# A nanobody meets a pair of methionine loops

Let's begin with a methionine. It sits in a loop of our target, right beside a lysine, and a neighbouring loop offers a second methionine, a proline and a phenylalanine. The target is an alkaline proteinase inhibitor/outer membrane lipoprotein Omp19 domain-containing protein from Hyphomicrobiales, and our binder is a nanobody of 121 residues.

Here is the target: MKTHLRLAGALIAAFAASPAFSAQEPFLPAEKAAAILADGAPWSALAPDGKALKVTLAKDGTGSIRGPMPFALSVSWTVKGDAMCISGKMGTHCLRFRPVPGGLQGWDGDKPDLKFSR

And here is the starting nanobody: QWQLVESGGGLVQAGGSLRLSCTASGRLSDSDIIGWYRQTAGNEREWVAFILPGGGTEYADSVKGRFTISRDNAKNTVYLQMNSLKPEDTAVYYCARYRMTGVFTGTLDYWGQGTPVTVSS

In silico complex, binder last:
Amino acid sequence: MKTHLRLAGALIAAFAASPAFSAQEPFLPAEKAAAILADGAPWSALAPDGKALKVTLAKDGTGSIRGPMPFALSVSWTVKGDAMCISGKMGTHCLRFRPVPGGLQGWDGDKPDLKFSR
Amino acid sequence: QWQLVESGGGLVQAGGSLRLSCTASGRLSDSDIIGWYRQTAGNEREWVAFILPGGGTEYADSVKGRFTISRDNAKNTVYLQMNSLKPEDTAVYYCARYRMTGVFTGTLDYWGQGTPVTVSS
């Protein structure tokens, strides 16, 4: 798109082209996100600090996370409300998900979190 | 200021034992993630053991069954009991705190100064 949004429409461009607005698909229902992510195959996940993980989640509610710790972490997961919650020895973390090109972007409240891709 | 100080290193014959201590200058709780690393000359630091929230432990394959990590929060201290020592265990041993920076990600944010261990054959 040309700047004609910028071009025609201060009325449209007034919303600013921040990543938050331009990237906002609706949050998936948590069960749909879980069905996508928990297919038993590894996902690459990128944290906001640039650190990479390999995350494998199974349909039975189990899983494994590798990186950056030198050992694999055994985890479990469940759906709680609109979030998918992953629990292990290091605590519980709940994320909502939006579709993005190549995968799902996780959100911790209003903050972007892990980005899953394949 | 948070500091970690290692002690208990020294010279020991193969087959012997040492107990390393890692003492924090501030409060150490069950929620802290503390690990031991070691470094031989010319190599990167390698992990040895971690103690996790709730008391769970993880060990590198090379030390499983010989080393035990434990925590005494009343003394602000994490221990590494090293048994059946081998010359290959010769290294400078460091303790470190692992700080979470995201979902299951983190960084080692405090390091001790190291305590040398020499295992003679």

The structures, and every verdict on whether binding rises, falls or holds, are computed rather than measured. Numbering runs sequentially along each chain and follows no antibody scheme. Each variant is built on the best design so far, and replacements are always in the binder.

Our methionine is the target's Met90, and at the start it touches the binder's Ile33, in CDR1, and Met100, in CDR3. The binder's Trp47, Phe50 and Tyr98 cover the neighbouring loop of Met69, Pro70 and Phe71, while its Phe104 and Thr105 lie against the target's strands.

## CDR2 and the target's Phe71 and Lys89

If we introduce Glu58Asn, binding is predicted to stay about the same. This CDR2 glutamate rests on the target's Phe71, and the shorter, neutral asparagine still does, although CDR3 loses contact with the target's Leu114 and Pro68. The charge seems dispensable at this stage, but with nothing gained, Glu58 stays.

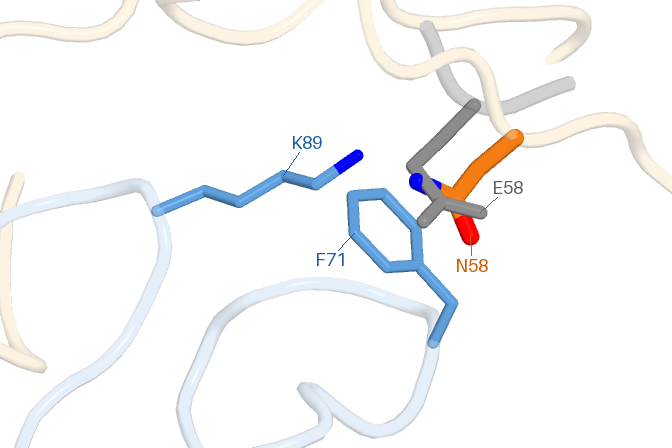
Glu58Asn beside the target's Phe71 and Lys89, with the old side chain gray, the new one orange and target residues blue. The close-ups each come from a single predicted structure, whose polar contacts are dashed; only those that persist from model to model count as bonds in the text.

Glu58Asp, compared with the starting design, produces looser predicted binding. Where glutamate leaned on the target's Phe71, we now have no reliable pose to inspect. Aspartate has glutamate's charge and roughly asparagine's size, so neither property alone explains the drop.

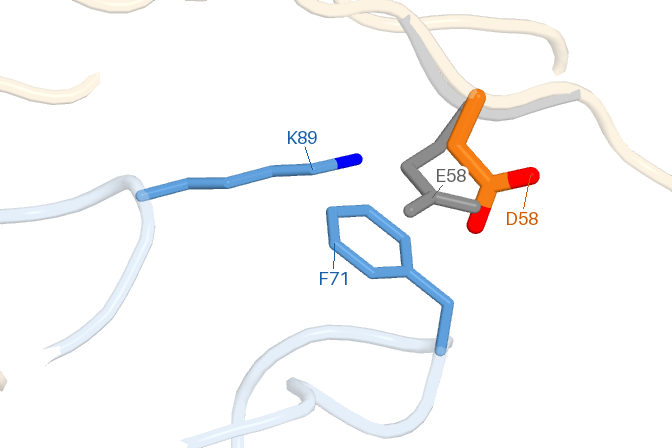
Glu58Asp laid onto the earlier design's pose, with the target's Phe71 and Lys89.

Predicted affinity after Leu52Val stands below that of the starting design. Leucine in CDR2 spans the target's Phe71 and Lys89, whereas valine only grazes Lys89. The neighbours shift too, with the binder's Trp47 and Phe50 coming off the target's Pro70. We can infer that leucine's extra reach helps it bridge the two loops, and it stays.

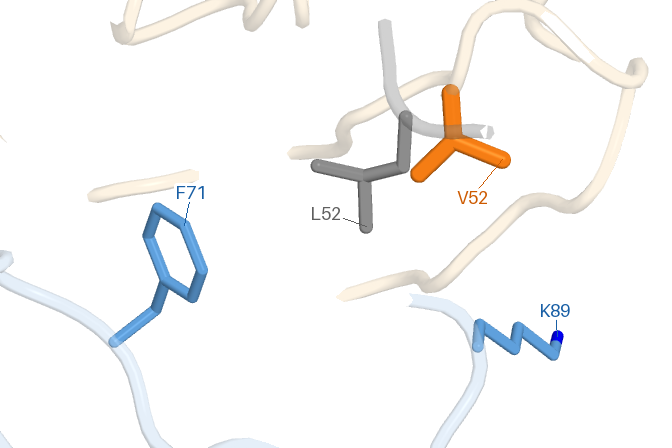
Leu52Val with the target's Phe71 and Lys89.

Now take Ile34Met, Gly54Arg and Gly56Ala together: predicted to bind more tightly than the starting design. Neither CDR2 glycine had a steady contact. Now Ala56 lies against the target's Lys89, Arg54 brushes its Gly88 and Gly91, and the binder's Thr57 gains a backbone hydrogen bond to Lys89. Position 34, in CDR1, makes no lasting contact either way. A better fit around the lysine is plausible, but we can't credit any one replacement. All three go forward.

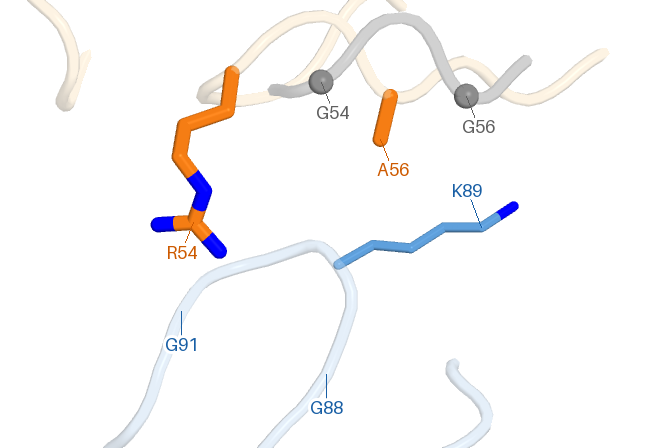
Gly56Ala and Gly54Arg with the target's Gly88, Lys89 and Gly91.

## Between the target's methionines

If Gly106Pro is added, binding is expected to improve. The CDR3 glycine only skimmed the target's Lys51 and Pro68. Proline settles against Pro68, Met69 and Met90, while the binder's Ile33 also reaches Met69 and its Thr107 hydrogen-bonds to Lys51. The ring probably fills a nonpolar space between the loops, and it may stiffen CDR3 as well. This becomes the best design so far.

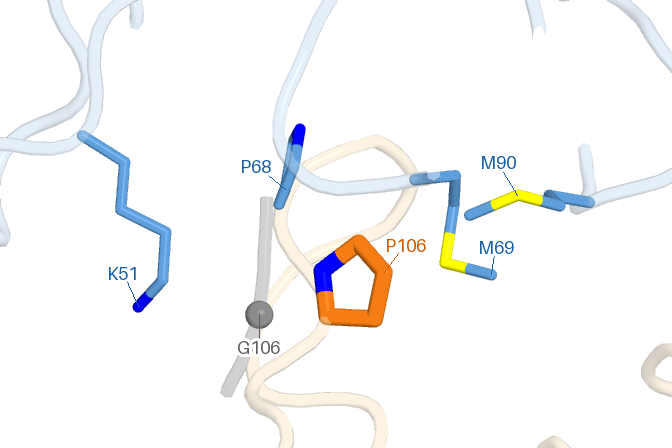
Gly106Pro with the target's Lys51, Pro68, Met69 and Met90.

Ile33Lys, set against that design, gives far looser computed binding. The CDR1 isoleucine touched both of the target's loop methionines, and the lysine variant cannot be placed with confidence. A likely reason is the cost of taking a charge out of water and putting it among nonpolar side chains. We keep Ile33.

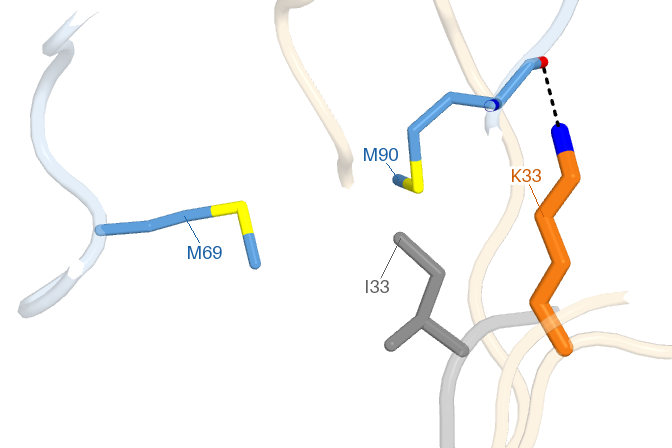
Ile33Lys with the target's Met69 and Met90.

## Across CDR2 and CDR3

Modelled affinity after Arg54Tyr, Thr57Asn and Tyr98Asn falls far below that of the best design so far. In CDR2, Tyr54 loses arginine's light touch on the target's Lys89 loop, and Asn57 merely brushes Lys89 where threonine had a backbone hydrogen bond. In CDR3, Asn98 hardly reaches the target's Met69, which tyrosine covered. Both target loops seem less well held, though we can't apportion the damage, and none of the three is kept.

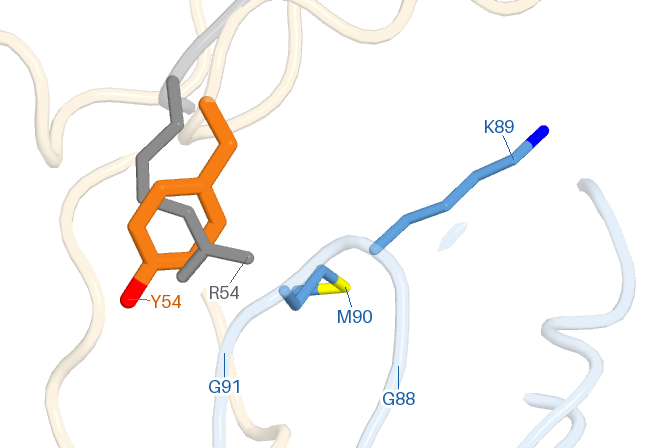
Arg54Tyr with the target's Gly88, Lys89, Met90 and Gly91.

Consider Ala56Asp, Glu58Gln and Val103Leu: predicted to be looser than the best design so far. Asp56 still lies on the target's Lys89, and Leu103 in CDR3 adds the target's Thr92 to valine's contacts with Gly91 and His93. Gln58 keeps the target's Phe71 but gives up the salt bridge that Glu58 has by now formed with Lys89. That loss may matter, but it isn't isolated here. We set the variant aside.

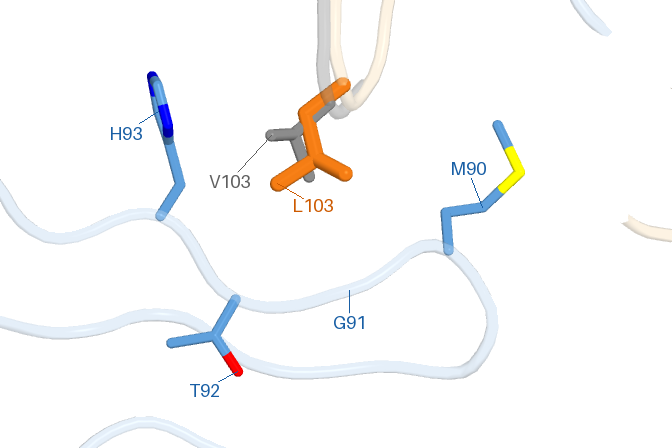
Val103Leu with the target's Met90, Gly91, Thr92 and His93.

If Thr57Asp, Phe104Gln and Pro106Met go in together, binding is predicted to weaken sharply. Asp57 preserves the backbone hydrogen bond to the target's Lys89. Gln104 keeps the target's Ile65 and picks up Met90, but loses Ile86 and His93. Met106 holds only the target's Met69, letting go of Pro68 and Met90, and the binder's Thr107 loses its bond to the target's Lys51. Disrupted CDR3 packing is the natural suspect, although the three effects can't be separated.

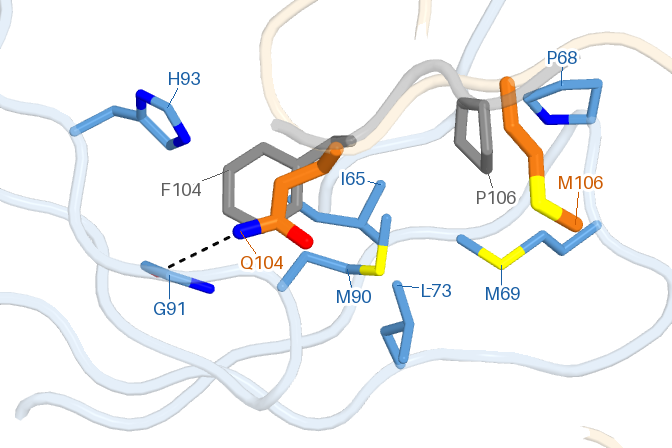
Phe104Gln and Pro106Met with the target's Ile65, Pro68, Met69, Met90 and His93.

Thr107Asp, compared with the best design so far, produces about equivalent predicted binding. This CDR3 threonine's hydrogen bond to the target's Lys51 becomes a salt bridge, but the new carboxylate also sits close to the target's Asp49. Attraction and repulsion may roughly cancel, which is a good reason to look at a lysine's neighbours before pairing it. Thr107 stays.

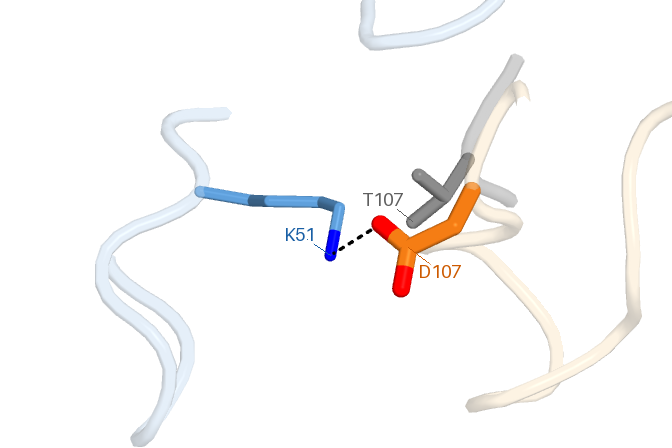
Thr107Asp with the target's Lys51.

Computed affinity after Tyr98Val, Val103His and Thr105Phe stands far below that of the best design so far. The original CDR3 residues met, in turn, the target's Met69, its Gly91 and His93, and its Lys51 and Leu53. This variant removes one ring and introduces two elsewhere, and with no trustworthy pose, contacts can't tell us which change hurts.

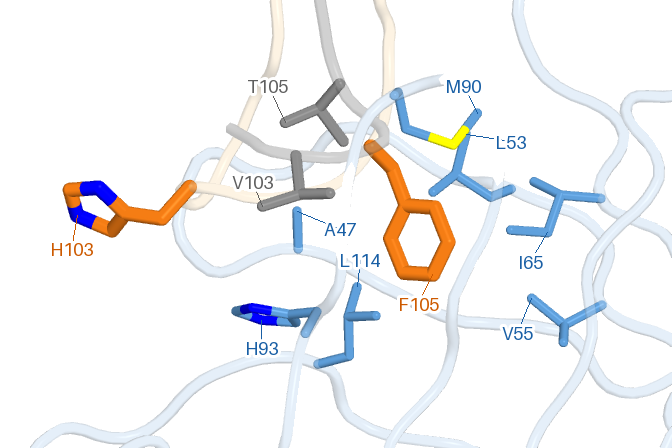
Thr105Phe and Val103His with target residues including Ala47, Leu53, Ile65 and His93.

## Around the target's Met90

Next come Ile33Glu, Phe50Asn and Thr107Ile: expected to bind far more loosely than the best design so far. Ile33 touched the target's methionines, Phe50 covered its Met69, Pro70 and Phe71, and Thr107 hydrogen-bonded to its Lys51. No dependable pose emerges. Chemically, two nonpolar side chains turn polar and a hydrogen-bonding hydroxyl disappears, and any of these could contribute.

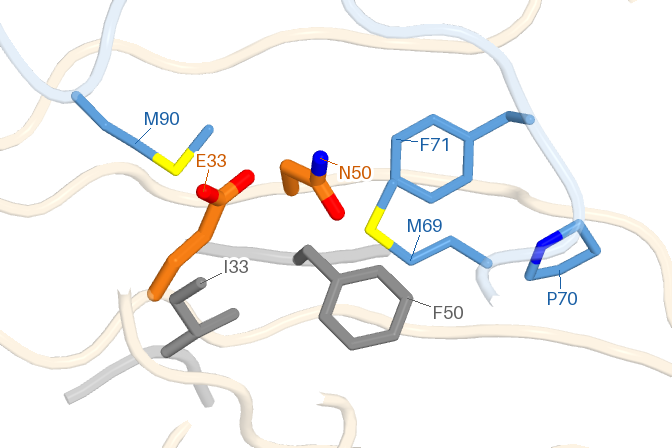
Phe50Asn and Ile33Glu with the target's Met69, Pro70, Phe71 and Met90.

If we introduce Met100Gln, binding is predicted to improve. The CDR3 methionine simply leaned on the target's Met90, while glutamine hydrogen-bonds to that residue's backbone. Elsewhere, the binder's Phe104 regains the target's Val75, and its Ile33 slips off Met69. Glutamine has a similar length to methionine, so it seems to put a polar group just where the backbone can use one. We carry Gln100 forward.

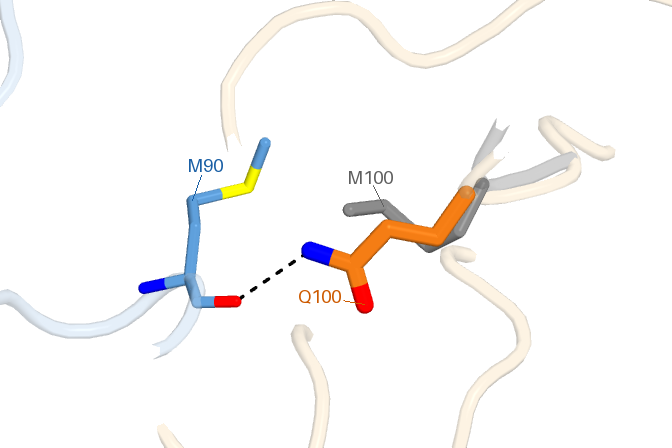
Met100Gln with the target's Met90.

Ile33Asp, compared with this updated design, gives much looser modelled binding. Aspartate scarcely meets the target's Met90, where isoleucine made solid contact, and the binder's Gln100 loses its new hydrogen bond. A positive and a negative charge have now each been costly on their own at position 33, which suggests a need for nonpolar bulk.

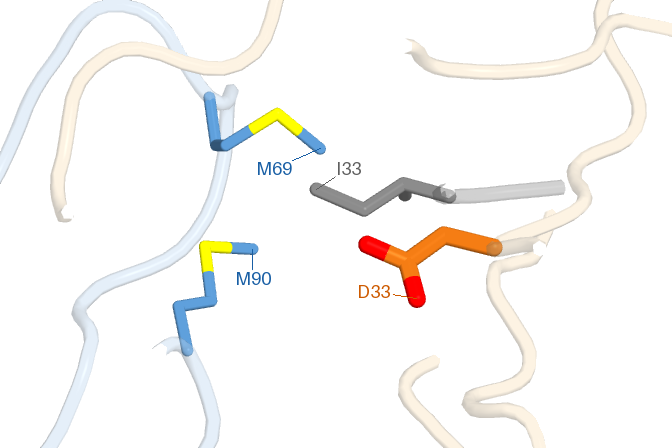
Ile33Asp with the target's Met69 and Met90.

## The target's strands and its Met69 loop

Predicted affinity after Val103Asp sits below that of the best design so far. Valine lay across the target's Gly91, Thr92 and His93. Aspartate keeps only His93, adding a hydrogen bond to it, and comes near the target's Asp113. The binder's Gln100 also loses its backbone partner. Like-charge repulsion and lost contacts probably outweigh the new bond.

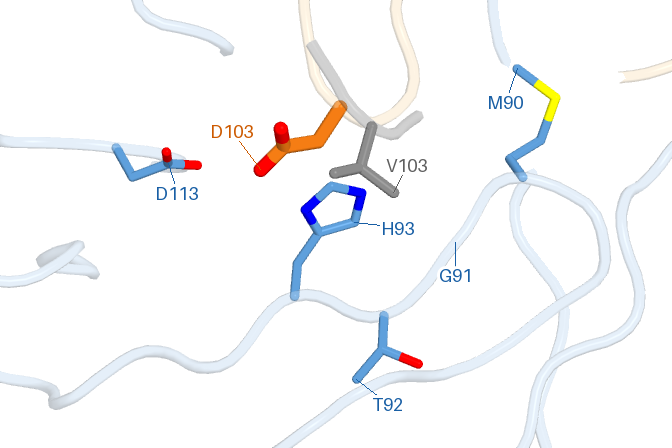
Val103Asp with the target's Met90, Gly91, Thr92, His93 and Asp113.

Take Tyr98Val on its own: predicted to be far looser than the best design so far. Tyrosine rested on the target's Met69, which valine can hardly reach, and the backbone hydrogen bond from the binder's Thr57 to the target's Lys89 disappears. Aromatic rings pair well with methionine, and every variant that removes this ring fares far worse, so its size and flat face probably matter.

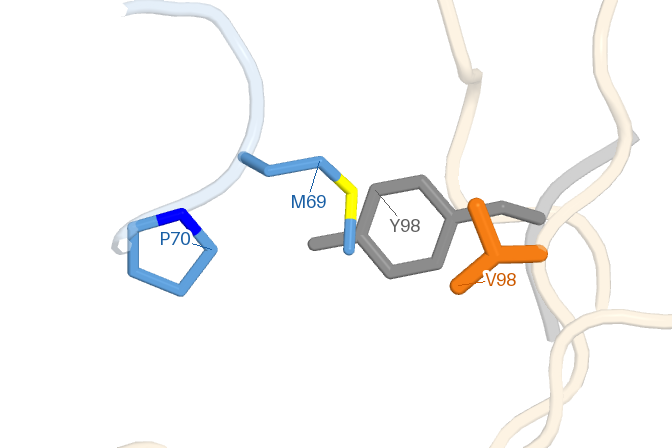
Tyr98Val with the target's Met69 and Pro70.

If Thr105Gly is introduced, binding is expected to weaken. Threonine's side chain sat against the target's Lys51 and Leu53. Glycine instead makes a backbone hydrogen bond to Lys51, and the binder's Thr101 bonds to that lysine too, while its Phe104 loses the target's Val75. The new bonds apparently don't repay the lost packing, and glycine may also loosen CDR3.

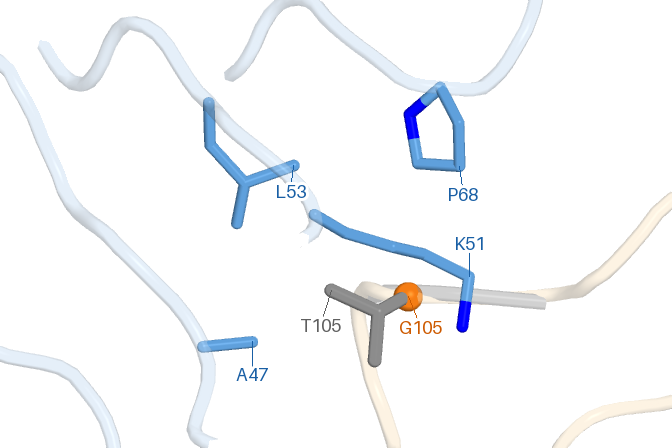
Thr105Gly with the target's Ala47, Lys51, Leu53 and Pro68.

Val103Ile, set beside the best design so far, yields much the same computed binding. Isoleucine keeps the target's Gly91 and His93 but drops Thr92, and the binder's Leu52 comes off the target's Phe71. The position seems to accept a slightly larger branched side chain without profiting from it, so valine remains.

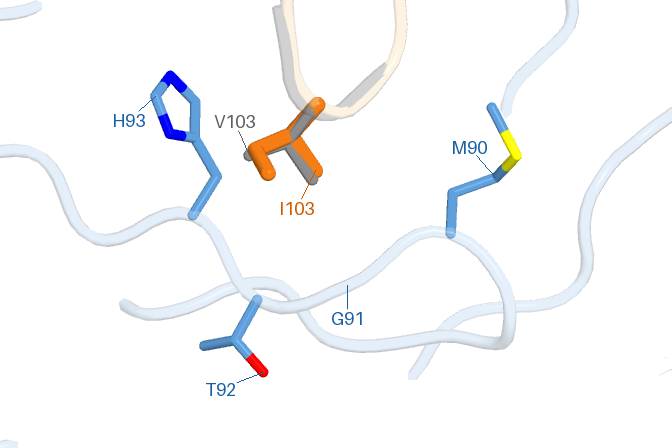
Val103Ile with the target's Met90, Gly91, Thr92 and His93.

Modelled affinity after Phe50Leu stands below that of the best design so far. The CDR2 phenylalanine covered the target's Met69, Pro70 and Phe71. Leucine misses Met69, and the binder's Thr57 loses its backbone bond to the target's Lys89. Being nonpolar appears insufficient here, and spanning this loop probably takes the breadth of the ring.

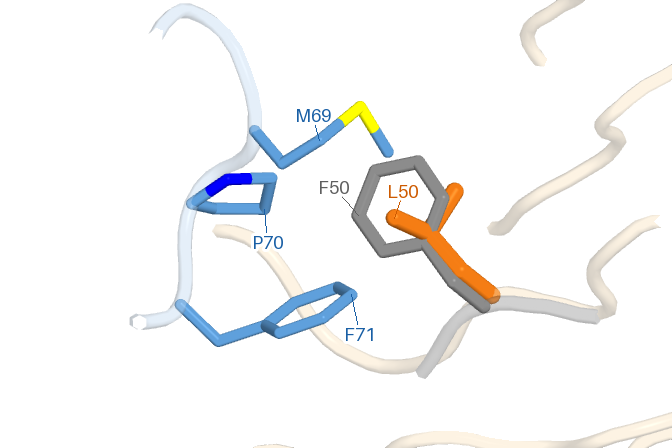
Phe50Leu with the target's Met69, Pro70 and Phe71.

## The whole interface

The best design overall carries Ile34Met, Gly54Arg, Gly56Ala, Met100Gln and Gly106Pro. It is predicted to bind far better than the starting nanobody, and its interface is modelled with confidence.

Here is its sequence: QWQLVESGGGLVQAGGSLRLSCTASGRLSDSDIMGWYRQTAGNEREWVAFILPRGATEYADSVKGRFTISRDNAKNTVYLQMNSLKPEDTAVYYCARYRQTGVFTPTLDYWGQGTPVTVSS

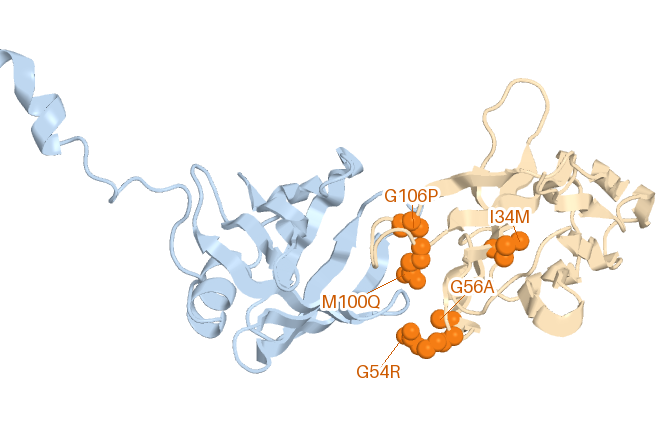
The final complex, with the target pale blue, the binder pale orange and side chains that differ from the start as orange spheres.

So what does this target want? Around its Met69 and Met90, the predictions favor a nonpolar binder surface: isoleucine at 33, aromatic rings at 50 and 98, and proline at 106. Beside these, they favor glutamine at 100, which can hydrogen-bond to the target's backbone.

Toward the target's Phe71 and Lys89, they favor leucine's reach at binder position 52. Ala56 and the backbone bond from Thr57 also engage that lysine, though they arrive as part of a combined change. Along the target's strands, the preferred binder has valine or isoleucine at 103 and threonine at 105. It also keeps the deeply engaged Phe104, which is never replaced on its own.

The predictions argue against a charge at binder position 33, smaller side chains at 50, 52, 98 or 105, and aspartate at 58 or 103. They also warn us that a new hydrogen bond or salt bridge may bring no gain when it costs packing or puts an acid beside the target's Asp49 or Asp113.